A leucine on one of the target's helices lay among the residues covered by the starting binder, in a site that also took in histidine and phenylalanine on strands and a valine-proline-proline loop. The target was a glutathione S-transferase domain protein from Actinomycetes, and the design was a 66-residue minibinder that met it with two helices. All structures and effects on binding were computed from a model of the interface, not measured.

Target sequence: MAAHHCELLAHICGEAEWLAAQASSAHTPPSLEEVGFIHLSAPRQVHVPANLLYAGRDDLVLLLVEPGRIEAPIRWEQGVPPAADGSLFPHLYGPLPCAAVRGARPYRPGPDGAFAPLEL

Starting binder: RFFFAGRPMSPEAARYFMRFARAYRRLYRAYRRRRDSGDAAERERDRRRLKNYIYYFRRFLRRLAQ

Modelled complex:
Amino acid sequence: MAAHHCELLAHICGEAEWLAAQASSAHTPPSLEEVGFIHLSAPRQVHVPANLLYAGRDDLVLLLVEPGRIEAPIRWEQGVPPAADGSLFPHLYGPLPCAAVRGARPYRPGPDGAFAPLEL
Amino acid sequence: RFFFAGRPMSPEAARYFMRFARAYRRLYRAYRRRRDSGDAAERERDRRRLKNYIYYFRRFLRRLAQ
Repeated sequence: MAAHHCELLAHICGEAEWLAAQASSAHTPPSLEEVGFIHLSAPRQVHVPANLLYAGRDDLVLLLVEPGRIEAPIRWEQGVPPAADGSLFPHLYGPLPCAAVRGARPYRPGPDGAFAPLEL
Repeated sequence: RFFFAGRPMSPEAARYFMRFARAYRRLYRAYRRRRDSGDAAERERDRRRLKNYIYYFRRFLRRLAQ
């Protein structure tokens, strides 16, 4: 496996959720119990759920996730609603270990009030 | 003009709401067709899709109510 093989994924959560996850070594957001998986995004997708669900929030953290450090399956499946271009979203079928999080930073909308895609 | 929780809904939100409704109805009908005749893996996949729709729709509605 190449040393720079790192297509990172993204996850949005609240600041308080991230603090709690660090205290317990794993992030287990409500979706894991409610649906059976954690919603992730490719970096270029992350603004889609942000603009849909989190408009007006200023307490979000964007987690950069290394899938190679996760043992639970990641399946690329239809988002909600299905993307017009047919793009799939990564769903993590298990807890997100904190050791797989390579970065965490505030995720805030731009001056126009919209969240931007993450460029890596 | 559409309203939710006594407040007008933007055209973009209304379009998204209608897309949710149509997509959920299609998914629910497919789930119902396969409930008795599909294999267990297909039924479980359909169930997860329905749960994911409910998860997103609840959060979308919560956002609109704020």

Each design was built on, and compared with, the best one so far, called the template. Swaps always refer to binder residues.

K51W replaced a second-helix lysine that rested against target V35. With K51W, the binder was predicted to bind far less tightly. No reliable bound arrangement emerged, so the bulky indole may have been hard to accommodate beside V35.

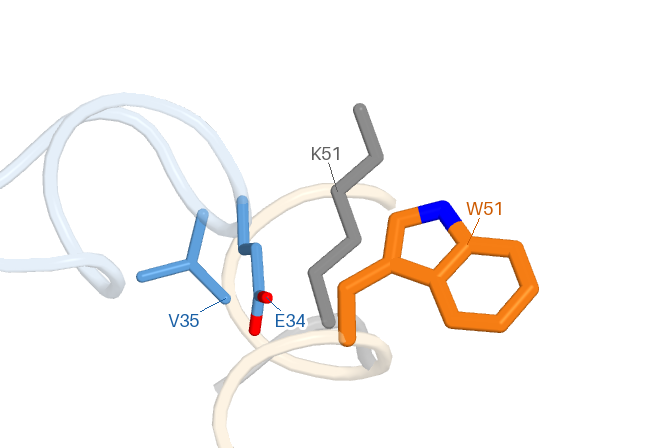
K51W near target E34 and V35, with the old side chain in gray, the new one in orange and target residues in blue. Only one of the repeated predictions is pictured each time, with dashes for its possible hydrogen bonds; the description keeps to bonds found in a majority of the models.

Y16E changed a first-helix tyrosine that touched target L52 and P81. The modelled complex seemed more tightly bound, and this became the template. The glutamate kept L52 but left P81, while binder F20 gained contact with L52. Removing one ring may have let the other settle against the leucine.

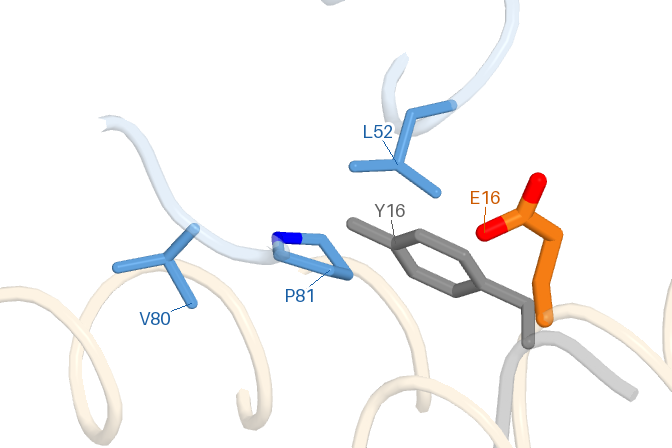
Y16E with target L52, V80 and P81.

Y53V shortened a second-helix residue lying against target V80. It was expected to improve binding and was carried forward. The valine still met V80, although binder N52 lost V80 and binder Y56 lost target L52. A compact hydrophobic group apparently sufficed, but the contacts did not explain the gain.

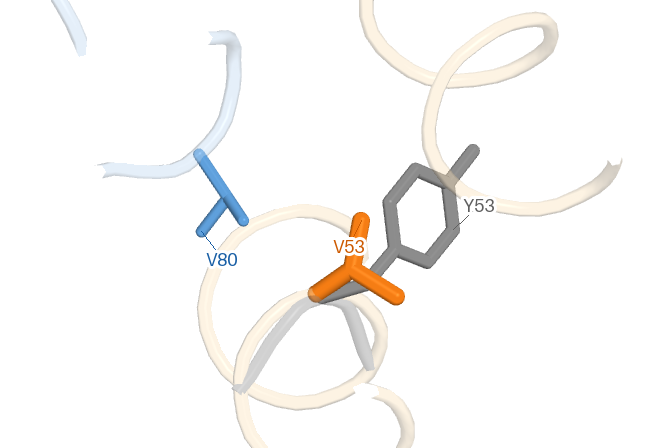
Y53V with target V80.

L27I+R48G+F60V altered a leucine grazing target V80, an arginine hydrogen-bonded to target Y93 near the similarly charged R75, and a phenylalanine against target L52. The binder was predicted to bind much less tightly. I27 made no lasting contact and G48 lost Y93. V60 kept L52, but binder E16 and F20 lost it. Either region could have accounted for the decline.

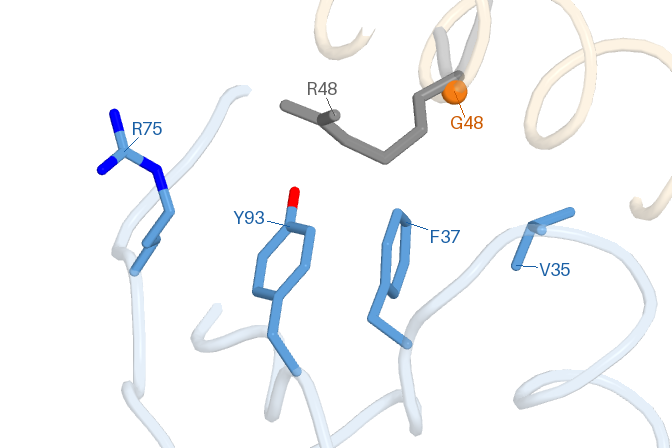
R48G with target V35, F37, R75 and Y93.

F60I changed only the ring that met target L52. The modelled complex seemed more loosely bound. The isoleucine reached both L52 and L53, but binder E16 lost L52 and binder R19 no longer lay against target P81. A branched side chain may have supported the neighboring helix less well than the ring.

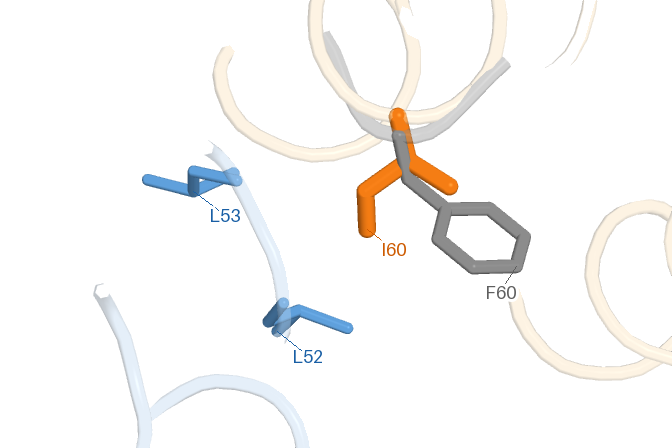
F60I with target L52 and L53.

A23L enlarged a first-helix alanine that brushed target P82. It was expected to leave binding about as it was, and the template stood. The leucine sat more fully against P82 while binder F20 lost target P81, perhaps trading one contact for another.

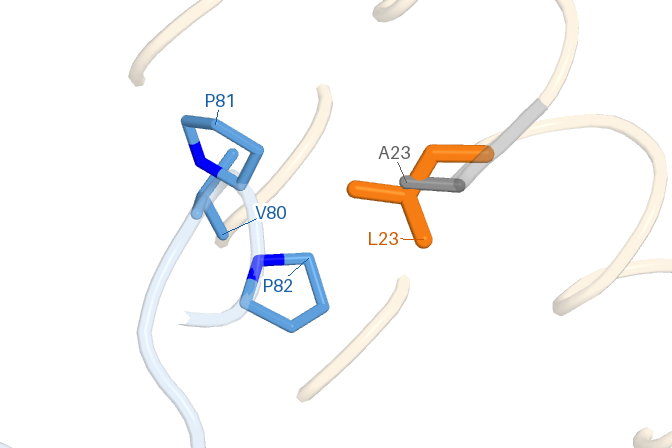
A23L with target V80, P81 and P82.

S37E+Y55F changed a loop serine away from the interface and a second-helix tyrosine spanning target P30, S31, E34, V35 and H39. The binder appeared in the model to bind about as tightly, and neither swap was kept. E37 stayed clear of the target and F55 retained all the tyrosine's contacts, suggesting that the hydroxyl was dispensable.

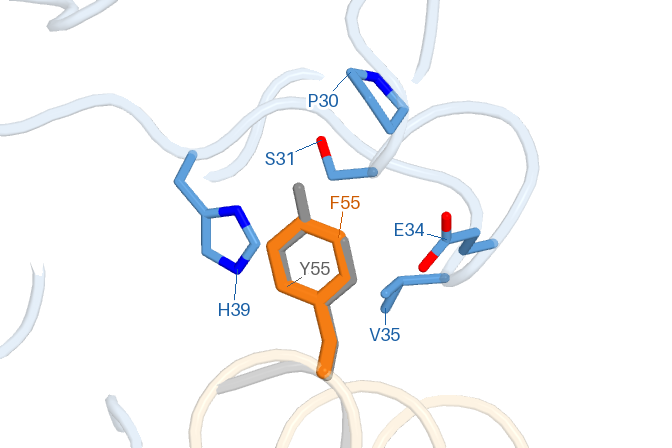
Y55F with target P30, S31, E34, V35 and H39.

Y56F removed the hydroxyl from the next residue, which touched target H39, L53 and V80. The predicted complex seemed about as tightly bound, so the template was unchanged. The phenylalanine held H39 and L53 but not V80, a contact that apparently mattered little from this position.

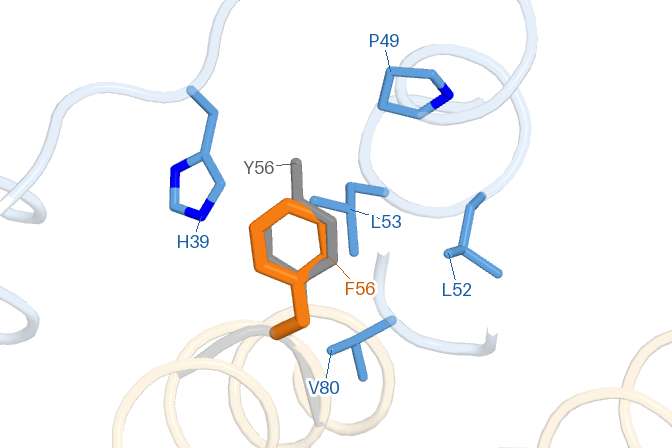
Y56F with target H39, P49, L52, L53 and V80.

Y55H replaced the tyrosine stretched between target P30 and H39. It was expected to weaken binding sharply. The model could not place the binder with confidence. Since phenylalanine had been tolerated, the smaller, more polar imidazole probably covered this surface too poorly.

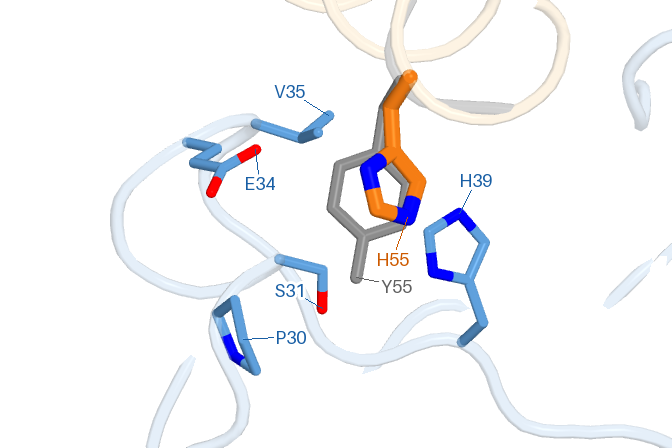
Y55H, laid onto the earlier design's pose, with target P30, S31, E34, V35 and H39.

L27Y+K51I+R63L changed the leucine near target V80, the lysine on target V35, and an arginine that hydrogen-bonded to the target L52 backbone and touched L53 and A55. The binder was predicted to bind far less tightly. Y27 met V80 and hydrogen-bonded to target Q78, and I51 kept V35, but L63 retained only L53. Losing the backbone bond was a plausible cost, though no swap was isolated.

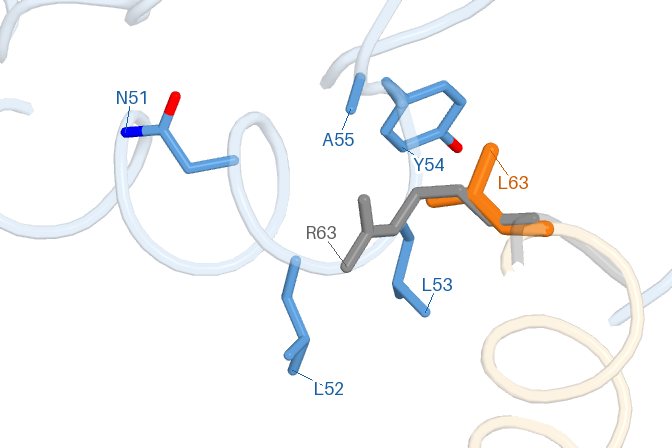
R63L with target N51, L52, L53, Y54 and A55.

E12Q+R19A altered two first-helix residues: a glutamate with no stable target contact, and an arginine that lay on target P81 and hydrogen-bonded to the P82 backbone. The modelled complex seemed more tightly bound, and both swaps entered the template. A19 kept P81 without the hydrogen bond, Q12 stayed off the target, and binder R59 lost its salt bridge to target E34. These losses left the improvement unexplained.

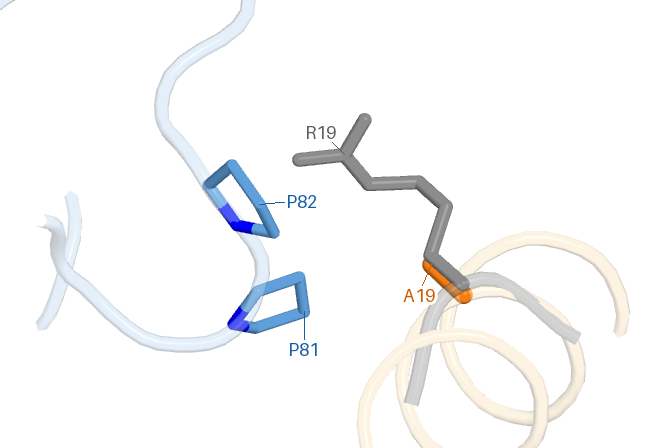
R19A with target P81 and P82.

E16F+K51R replaced the glutamate on target L52 and the lysine on target V35. The pair was expected to weaken binding greatly. Both new residues kept those partners, but binder Y55 lost a hydrogen bond to the target S31 backbone. The returning ring at 16 or the broader tip of arginine at 51 may have shifted the fit.

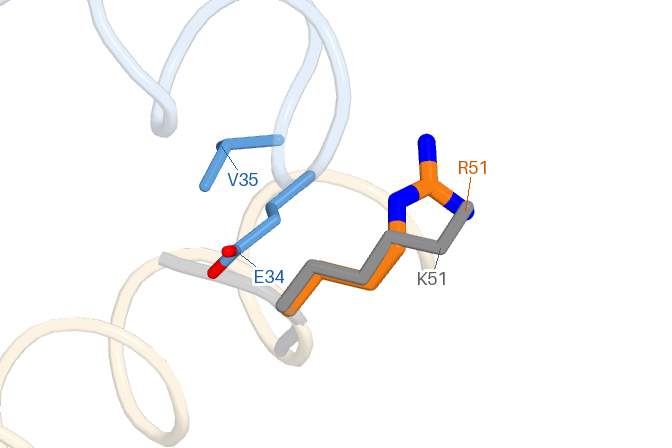
K51R with target E34 and V35.

E16F+R59Y+F60M changed the glutamate and phenylalanine that met target L52, along with an arginine now only skimming target P30, E34 and L53. The binder was predicted to bind less tightly. F16 touched L52 and L53, Y59 met L53 and Y54 and hydrogen-bonded to target R57, and M60 moved from L52 to L53. Binder A19 lost target P81, and binder Y55 again lost its bond to S31. The new contacts seemingly did not repay those given up.

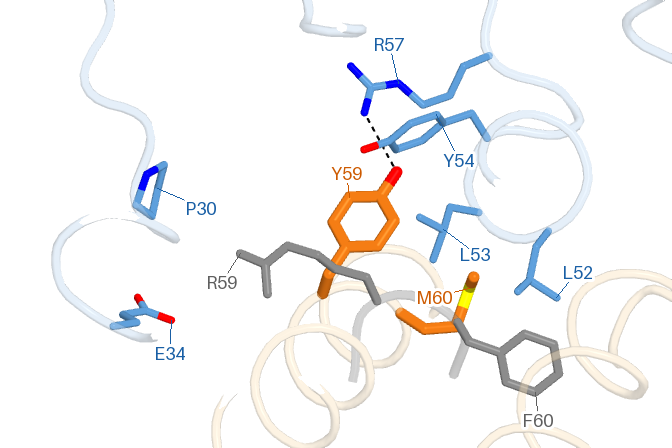
R59Y+F60M with target P30, E34, L52, L53, Y54 and R57.

E16Q+F20H+R48I altered the glutamate on target L52, the phenylalanine bridging target L52 and P81, and the arginine bonded to target Y93. The modelled complex seemed much more loosely bound. Q16 only grazed L52, H20 kept both partners, and I48 touched F37 and Y93 without a hydrogen bond. Binder Y55 also lost target P30 and its bond to S31. A polar ring on a hydrophobic patch, or the missing arginine, could have been responsible.

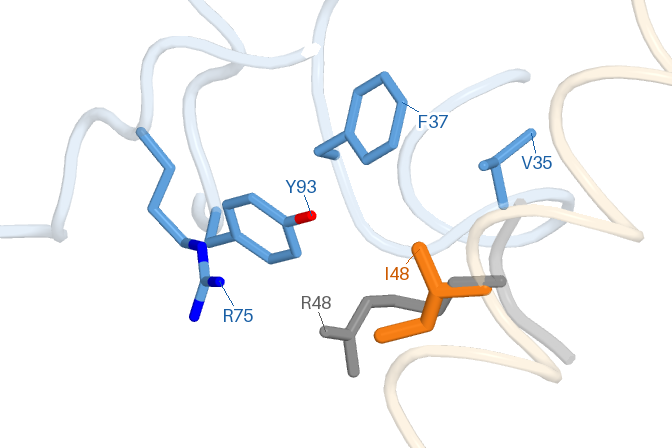
R48I with target V35, F37, R75 and Y93.

Y31R+Y56V+R59L replaced a first-helix tyrosine outside the interface, the tyrosine on target H39, L53 and V80, and the arginine loosely touching target P30, E34 and L53. The set was expected to improve binding and became the template. R31 stayed off the target, V56 kept H39 and L53, and L59 settled against L53. Binder F20 gained target V80, binder R58 formed a salt bridge with target E34, and binder Q66 hydrogen-bonded to the target A55 backbone. Smaller aliphatic residues may have let the helix seat more closely, though the swaps could not be credited separately.

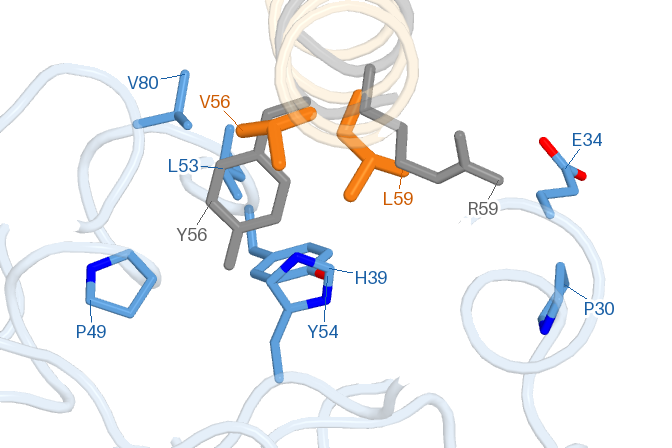
Y56V+R59L with target P30, E34, H39, P49, L53, Y54 and V80.

A23T changed the alanine at the edge of target P82. The binder was predicted to bind about as tightly, and the swap was not kept. The threonine only brushed V80, P81 and P82; as with leucine, extra size here seemed to add little.

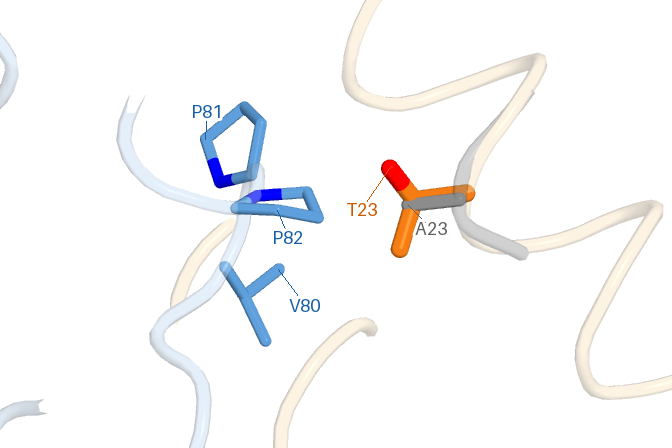
A23T with target V80, P81 and P82.

A14S changed a first-helix alanine with no persistent target contact. The modelled complex seemed about as tightly bound, and the template stood. The serine also stayed off the target, which probably explained the lack of effect.

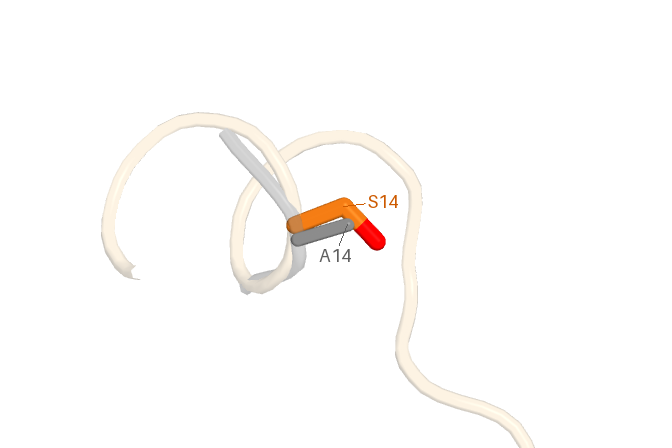
A14S, with no target residue near enough to be drawn.

The best design carried E12Q+Y16E+R19A+Y31R+Y53V+Y56V+R59L. Its interface was modelled with confidence, and it was predicted to bind far better than the start.

Final binder: RFFFAGRPMSPQAAREFMAFARAYRRLYRARRRRRDSGDAAERERDRRRLKNVIYVFRLFLRRLAQ

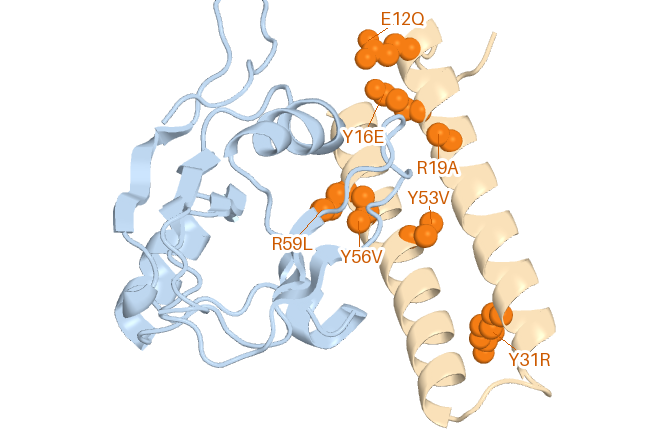
The whole final complex, with the target in pale blue, the binder in pale orange and side chains that differ from the start as orange spheres.

The predictions favored hydrophobic cover of target L52, L53, V80 and P81, with phenylalanine at binder positions 20 and 60, compact aliphatic residues at 53, 56 and 59, and alanine at 19. Glutamate outperformed tyrosine at 16. Position 55 called for tyrosine or phenylalanine across target P30, S31, E34, V35 and H39. Polar contacts completed the interface: binder N52 to target H39, R58 to E34, and R63 and Q66 to the backbone of L52 and A55. Binder positions 14 and 23 tolerated the swaps tried.

The predictions argued most directly against tryptophan at 51, histidine at 55 and isoleucine at 60. Every design that replaced binder R48, K51, F60 or R63 fared worse, although the evidence for the two arginines came only from combined swaps.